Q: The target is a SWIM-type domain-containing protein from Actinomycetes, with this sequence: MKIRFIRVLGIRARSPVVLAAANDYLVHWQPRDGWTCNCSPDTYPDCPHIPAVESLLDPKVTHTTNQ

The binder is an antibody Fv, which starts as: VH: EVQLVESGGGLVQPGGSLRLSCAASGFEVSVFFMNWVRQAPGKGLEWVGEIKDGIYEGTTHYAESVKGRFTISRDDSKNSLYLQMNSLKTEDTAVYYCARHPPRTYRKGGRKIISSPWGQGTTVTVSS VL: DIVMTQTPLSLSVTPGQPASISCKSSQSLQTKGGRNVLNWVLQKPGQSPQRLIYESSNRFSGVPDRFSGSGSGTDFTLKISRVEAEDVGVYYCMQTMLPKTFGQGTKLEIK

This is the structural model for those sequences.
Amino acid sequence: MKIRFIRVLGIRARSPVVLAAANDYLVHWQPRDGWTCNCSPDTYPDCPHIPAVESLLDPKVTHTTNQ
Amino acid sequence: EVQLVESGGGLVQPGGSLRLSCAASGFEVSVFFMNWVRQAPGKGLEWVGEIKDGIYEGTTHYAESVKGRFTISRDDSKNSLYLQMNSLKTEDTAVYYCARHPPRTYRKGGRKIISSPWGQGTTVTVSS
Amino acid sequence: DIVMTQTPLSLSVTPGQPASISCKSSQSLQTKGGRNVLNWVLQKPGQSPQRLIYESSNRFSGVPDRFSGSGSGTDFTLKISRVEAEDVGVYYCMQTMLPKTFGQGTKLEIK
């Protein structure tokens, strides 16, 4: 799966966001809505793009929890 | 919070034109599929059209009743959705809603779709 | 276009009693992935529509569990296990293949 990050502003930024392309699908995160993807349930019964993008990020980008 | 506010409705004669606006807050319109839905007085809901996200394509689809007369567009700098209505007919009289297509998300052990609100609507009256 | 047919068109229910609304489509709404692209929407008096159910049986966040959806292919049902006063309004089924289409609506009233 080819992943390209378009915009990454961590949880402590003024306007937190992750925007990435996973192949030809747009993966997006913001604190209020969490993770989203524009892939079709017809093609992907379970979305593979969100987990793949999230796995490439340091958890601190989207989480404020420490030890 | 996700909010959608429609505006630009009014009274117009048959054959006229009108442009509706939908201002979004709490999310970026370019990232999601966006819809227009209308409701004629005393009638049910009718889908008007959809514009897909803008990063890959701004492909549009329309109901047959409006195809060729209505155009959906988006202005990312203003975070707004538009409906350009030309060659208006009396049967286009309705309250027009904008709505975000509910995006899918991932949950362990299942899948979810995030609920998305509708705007409050703007009224278009096409009358002689 | 896929025609969506709801029955009944009007329903009057005593508070605390169940309600059931049927929606039939002119074509199967089941996709290759086995999912049914059938939603339920409620419009309360004087309000914008709000989403209840997606993919025939899944509640949106914040929707009370007294609402349940079922069905597959062309036959779908929305059930309310115990109707409350706040449930008054018009219920629409909607399919999301293109072009998207709604049923005629079912008006729910309290006796």
């Amino acid at each position: 799966m080819k992943i390209r990050f378009i915009r990454v502003l961590g949880i402590r930024a003024r306007s937190p966001v992750v925007l990435a392309a996973a192949n030809d699908y747009l993966v997006h995160w913001q604190p209020r809505d969490g993770w989203t993807c524009n892939c079709s349930p017809d093609t992907y019964p379970d979305c593979p793009h969100i987990p793949a993008v999230e796995s490439l990020l340091d958890p601190k980008v989207t989480h404020t929890t420490n030890q | 919070e996700v909010q959608l506010v429609e505006s630009g409705g009014g009274l117009v004669q048959p054959g006229g034109s009108l442009r509706l606006s939908c201002a979004a807050s709490g999310f970026e319109v370019s990232v999601f599929f966006m819809n227009w839905v209308r409701q004629a007085p005393g009638k049910g809901l009718e889908w008007v059209g959809e514009i897909k996200d803008g990063i890959y394509e701004g492909t549009t689809h329309y109901a047959e009743s409006v195809k060729g007369r209505f155009t959906i567009s988006r202005d990312d700098s203003k975070n707004s959705l538009y409906l350009q209505m030309n060659s208006l007919k009396t049967e286009d009289t309705a309250v027009y809603y904008c709505a975000r297509h509910p995006p899918r998300t991932y949950r362990k052990g299942g899948r979810k779709i995030i609920s998305s609100p509708w705007g409050q609507g703007t009224t278009v009256t096409v009358s002689s | 276009d896929i025609v969506m047919t709801q029955t009944p068109l009007s329903l009057s229910v005593t508070p605390g009693q169940p309600a059931s609304i049927s929606c039939k489509s002119s074509q199967s709404l089941q996709t290759k992935g086995g999912r049914n692209v059938l939603n339920w929407v409620l419009q309360k008096p004087g309000q914008s529509p709000q989403r209840l159910i997606y993919e025939s049986s899944n509640r949106f966040s914040g929707v009370p569990d007294r609402f349940s959806g079922s069905g597959s292919g062309t036959d779908f049902t929305l059930k309310i296990s115990r109707v409350e006063a706040e449930d008054v309004g018009v219920y629409y089924c909607m399919q999301t293949m293109l072009p998207k289409t709604f049923g005629q609506g079912t008006k729910l009233e309290i006796k």

Where on the target is the site?

A: It spans a strand surface that includes R7, L19, L26 and H28, a loop stretch from N38 to D46 rich in prolines and acids, and a helix bearing I50, P51 and E54. Numbering runs sequentially along each chain, without an antibody numbering scheme. All structures and binding effects here come from computation, not measurement.

Q: The first round is heavy-chain F32Y, in CDR-H1. Is it a gain or a loss for binding?

A: A predicted loss. The mutation adds a hydroxyl to an aromatic ring, but neither version of the binder has a reliable placement on the target, so contacts cannot explain the result. The starting design remains the baseline, the best design so far, on which each new variant is built.

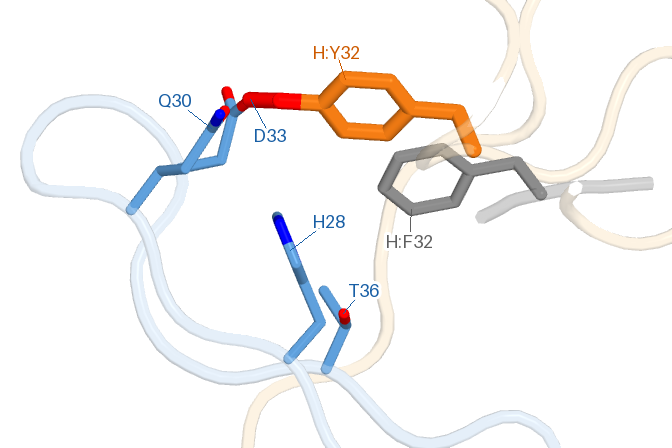
Heavy-chain F32Y is shown with the old side chain in gray, the new one in orange, and target H28, Q30, D33 and T36 in blue. Each close-up shows one of several predicted models, with close polar atoms joined by dashes; the text counts only contacts that most of the models share.

Q: Do heavy-chain T105I in CDR-H3 and light-chain T31N in CDR-L1, made together, damage the interface?

A: Yes, binding likely suffers. One threonine becomes hydrophobic and the other becomes an amide. The modelled complex is still uncertain, and neither mutation can be blamed separately. Both are dropped.

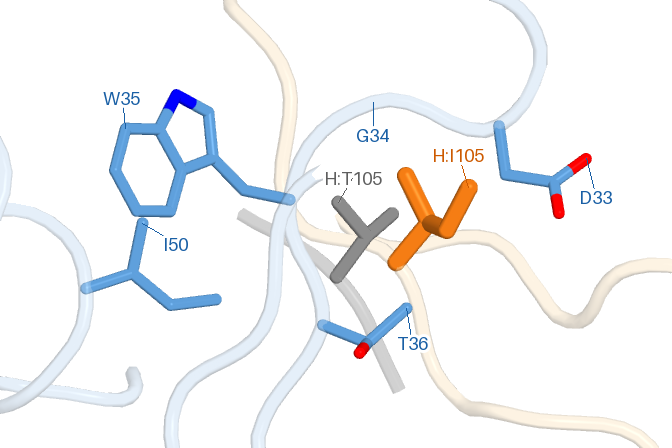
Heavy-chain T105I is shown with target D33, G34, W35, T36 and I50.

Q: How does heavy-chain R100V, in CDR-H3, change binding?

A: It is predicted to erode binding. A long, positive side chain gives way to a short, branched one, but with no dependable pose the cause stays open. R100 is retained.

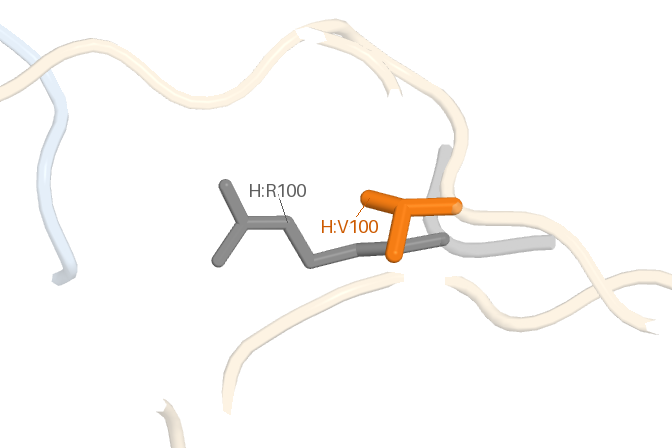
Heavy-chain R100V is shown with the old binder laid onto the new pose and no target residue near enough to draw.

Q: Does heavy-chain V31F, in CDR-H1, improve affinity?

A: No, predicted affinity drops. Phenylalanine offers more hydrophobic surface than valine, yet the binder still has no well-defined position from which to read contacts. The baseline is unchanged.

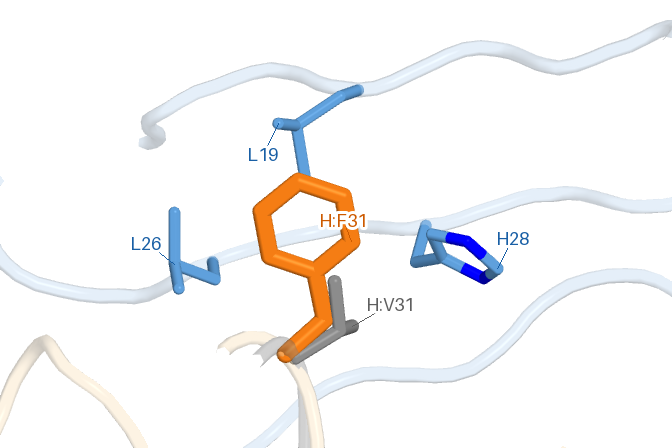
Heavy-chain V31F is shown with target L19, L26 and H28.

Q: Does light-chain M97R, in CDR-L3, make this a better binder?

A: Yes, a far better one by prediction. Where the methionine version has no trustworthy pose, this one settles into place, with R97 lying against target D42 and forming a salt bridge to it. Methionine cannot pair with a carboxylate that way, so the new charge plausibly anchors the binder on the acidic loop. This variant becomes the baseline.

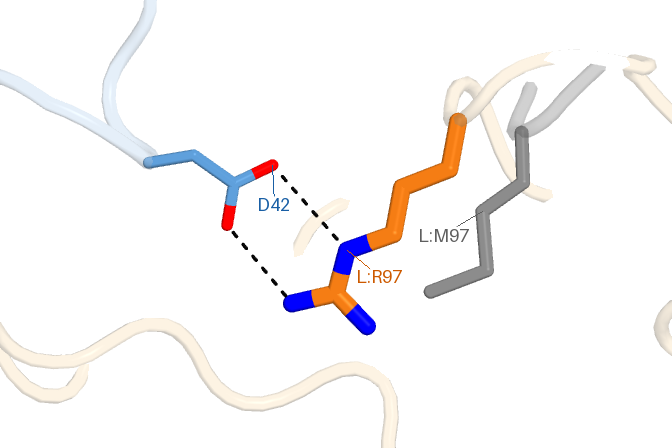
Light-chain M97R is shown with target D42.

Q: Is heavy-chain Y106R, in CDR-H3, a gain or a loss?

A: A computed gain. The tyrosine rests on I50 and P51 of the target helix. Arginine gives up P51, stays against I50 and adds a salt bridge to target E54. Its long hydrocarbon stem probably replaces some of the ring's packing while its tip reaches the acid. Y106R joins light-chain M97R in the baseline.

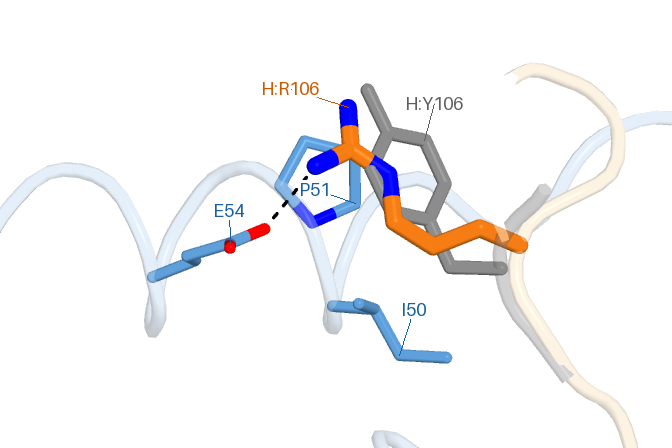
Heavy-chain Y106R is shown with target I50, P51 and E54.

Q: Does light-chain R35I, in CDR-L1, harm the interface?

A: No, binding is expected to hold. The arginine makes a hydrogen bond to the backbone of target P45 and a salt bridge with D46. Isoleucine loses both but nestles against target P41 and P45, whose nonpolar rings may repay the loss. With no clear advantage, the mutation is not kept.

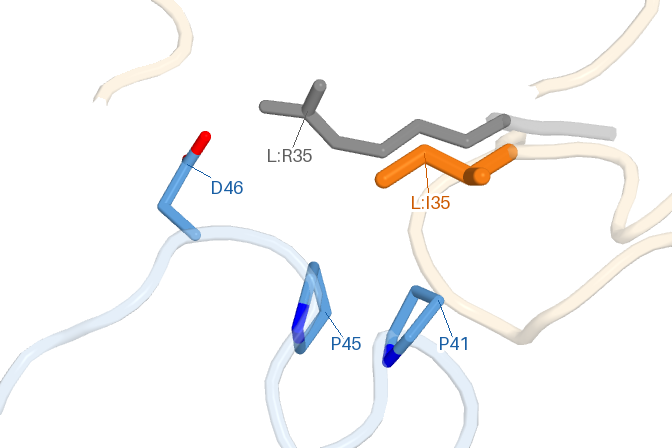
Light-chain R35I is shown with target P41, P45 and D46.

Q: What happens to binding with heavy-chain D53E in CDR-H2 plus heavy-chain R100Y in CDR-H3?

A: Predicted binding erodes sharply. In the baseline, D53 sits against target L26 and hydrogen-bonds to N38, while R100 only grazes target D33. With both mutations, the binder can no longer be placed reliably. The longer glutamate might spoil the fit at N38, or the tyrosine might disturb CDR-H3, but this round cannot separate the two. Neither is carried forward.

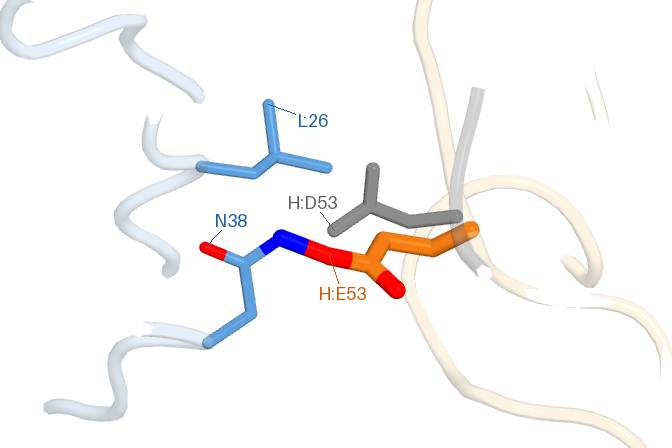
Heavy-chain D53E is shown with target L26 and N38.

Q: Does affinity rise with light-chain V37M, in CDR-L1?

A: No, modelled affinity is about steady. Valine just brushes target P41, whereas methionine lies against D42, and light-chain R35 picks up packing on P41. The added contact brings no clear benefit, perhaps because a nonpolar side chain is an indifferent partner for aspartate. V37 stays.

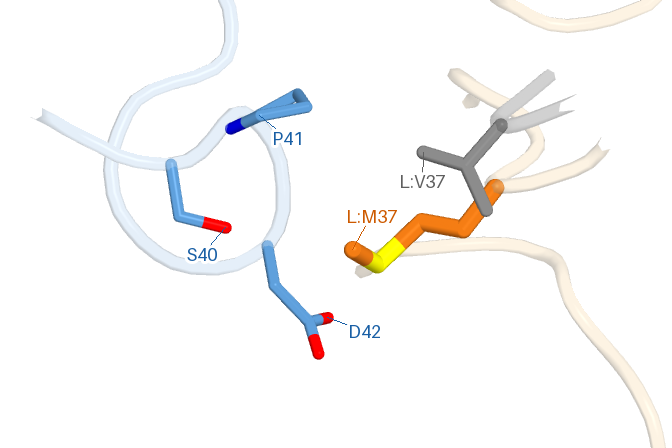
Light-chain V37M is shown with target S40, P41 and D42.

Q: Is the binder better with heavy-chain I114Q, in CDR-H3?

A: No, it is predicted to be worse. Isoleucine packs against target D33, and glutamine hardly reaches it. The looser contact may matter, or the branched hydrophobic side chain may help shape its own loop. The baseline keeps I114.

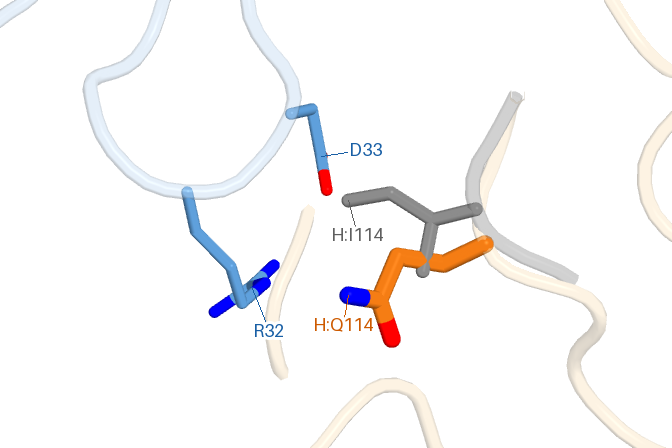
Heavy-chain I114Q is shown with target R32 and D33.

Q: Is heavy-chain R107N, also in CDR-H3, a gain or a loss?

A: Seemingly neither; the prediction is a wash. Arginine forms a salt bridge with target D46, while the shorter, neutral asparagine only skims D46 and C47. That bridge appears dispensable, possibly because light-chain R35 also pairs with D46. The baseline stands.

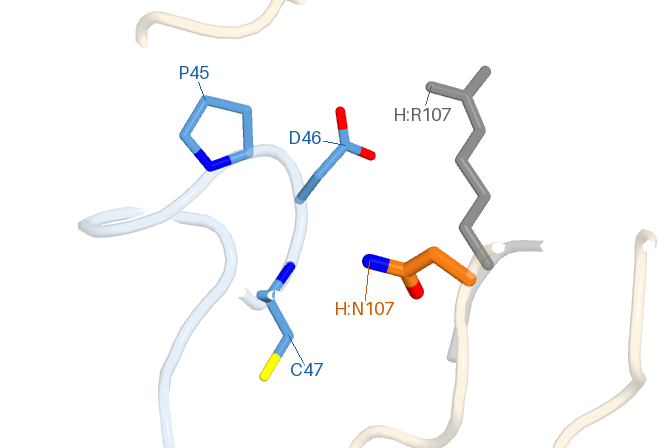
Heavy-chain R107N is shown with target P45, D46 and C47.

Q: Does heavy-chain F32Y damage the interface when made on the current baseline?

A: No, binding likely holds. Phenylalanine leans on target H28, and tyrosine trades that for glancing contact with H28 and N38, with no hydrogen bond to the target from its hydroxyl. The same mutation is a predicted loss on the starting design, so its effect seems to depend on the background. F32 remains.

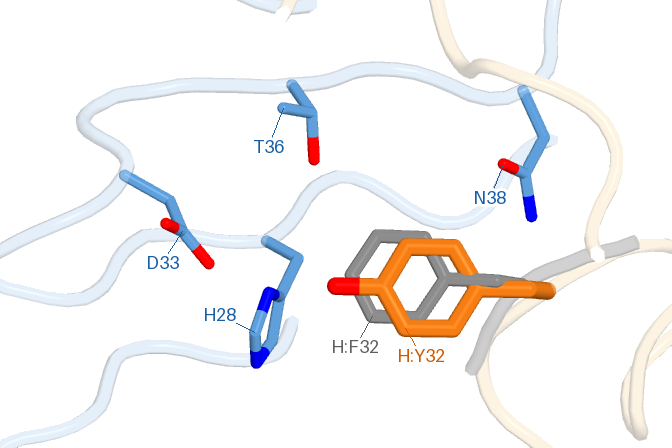
Heavy-chain F32Y is shown with target H28, D33, T36 and N38.

Q: How does light-chain R35Y alter binding?

A: It weakens computed binding. Tyrosine rests on target P45 but gives up the hydrogen bond to that residue's backbone and the salt bridge with D46. Heavy-chain T105 gains a hydrogen bond to the backbone of target W35, evidently without making up the difference. Isoleucine at light-chain 35 loses the same polar contacts at no clear cost, so the distinction may be fit: it packs against both P41 and P45, and tyrosine only against P45. R35 is retained.

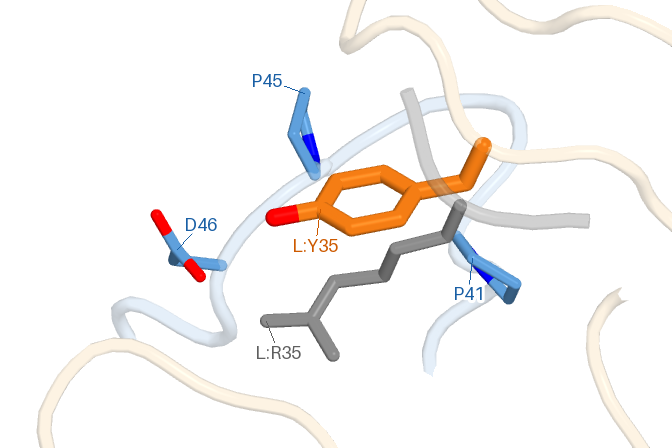
Light-chain R35Y is shown with target P41, P45 and D46.

Q: Does light-chain T31R, in CDR-L1, improve affinity?

A: No, predicted affinity falls steeply. Threonine fits against target P41 and D42. Arginine keeps the D42 contact and adds a salt bridge there, but loses P41. Meanwhile, heavy-chain R104 stops packing against target S40, and light-chain R35 loses its bridge to D46. A bulky cation probably crowds a region already served by arginines, unsettling its neighbors. T31 stays.

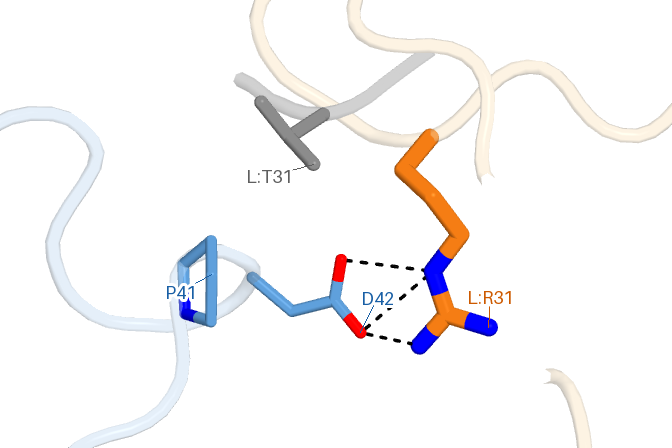
Light-chain T31R is shown with target P41 and D42.

Q: Do heavy-chain V31Y in CDR-H1 and heavy-chain G54M in CDR-H2 together make a better binder?

A: Yes, they are predicted to. Y31 keeps valine's packing against target L19 and H28 and its backbone hydrogen bond to N38, while adding contact with L26 and a hydrogen bond to R7. M54 covers target L19 and L26, where glycine scarcely meets L26. In exchange, heavy-chain E28 loses its salt bridge with target R7, and heavy-chain I114 its packing against D33.

Fuller coverage of the leucines plausibly outweighs those losses, though neither mutation can take the credit alone. V31F fares worse on the starting design, so a ring at that position is no guarantee. Both mutations enter the baseline.

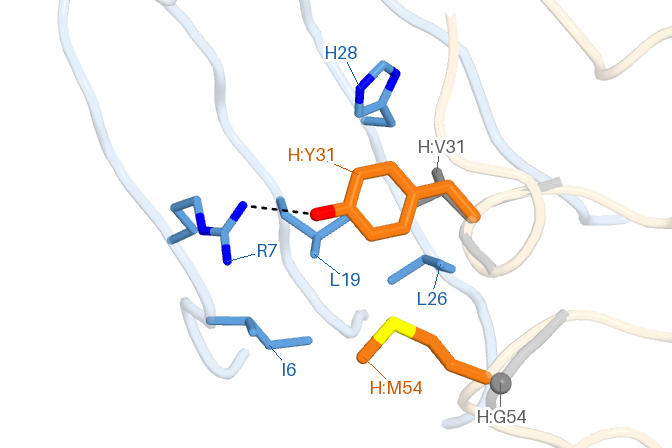
Heavy-chain V31Y and G54M are shown with target I6, R7, L19, L26 and H28.

Q: Which design ranks highest overall?

A: The one combining light-chain M97R with heavy-chain V31Y, G54M and Y106R. Its predicted binding is far better than that of the start, and its interface is modelled with confidence. Its sequence is: VH: EVQLVESGGGLVQPGGSLRLSCAASGFEVSYFFMNWVRQAPGKGLEWVGEIKDMIYEGTTHYAESVKGRFTISRDDSKNSLYLQMNSLKTEDTAVYYCARHPPRTRRKGGRKIISSPWGQGTTVTVSS VL: DIVMTQTPLSLSVTPGQPASISCKSSQSLQTKGGRNVLNWVLQKPGQSPQRLIYESSNRFSGVPDRFSGSGSGTDFTLKISRVEAEDVGVYYCMQTRLPKTFGQGTKLEIK

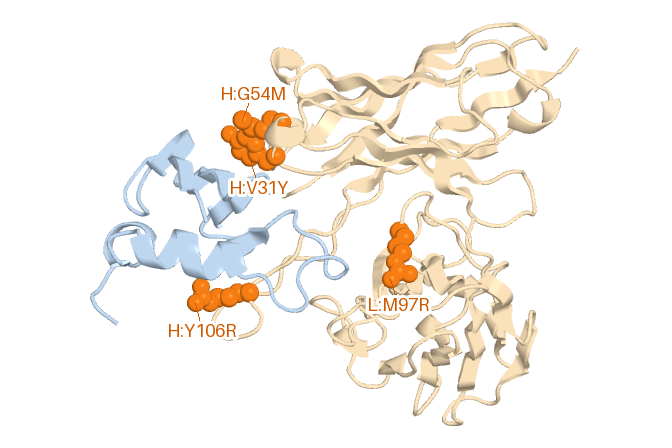
The whole final complex is shown with the target in pale blue, the binder in pale orange, and the side chains that differ from the start as orange spheres.

Q: What does this target want from a binder?

A: The predictions favor well-placed positive charges, above all arginine at light-chain 97 facing target D42, followed by arginine at heavy-chain 106 facing E54. Along the proline-rich loop, they favor a compact threonine at light-chain 31 and accept arginine or isoleucine at light-chain 35. Heavy-chain R104, which is never varied, hydrogen-bonds to the target backbone at C37, S40, Y44 and P45.

On the strands, they favor hydrophobic cover over target L19 and L26, supplied by heavy-chain Y31 and M54 as a pair, with I55 alongside. Polar contacts border that patch, from heavy-chain Y31 to target R7 and from heavy-chain D53 to N38.

They argue against arginine at light-chain 31, tyrosine at light-chain 35 and glutamine at heavy-chain 114. Replacing heavy-chain R100 also looks risky, whether by valine alone or by tyrosine together with D53E. An added salt bridge or packing contact is not enough in itself, and seems to help only where the side chain also fits among its neighbors.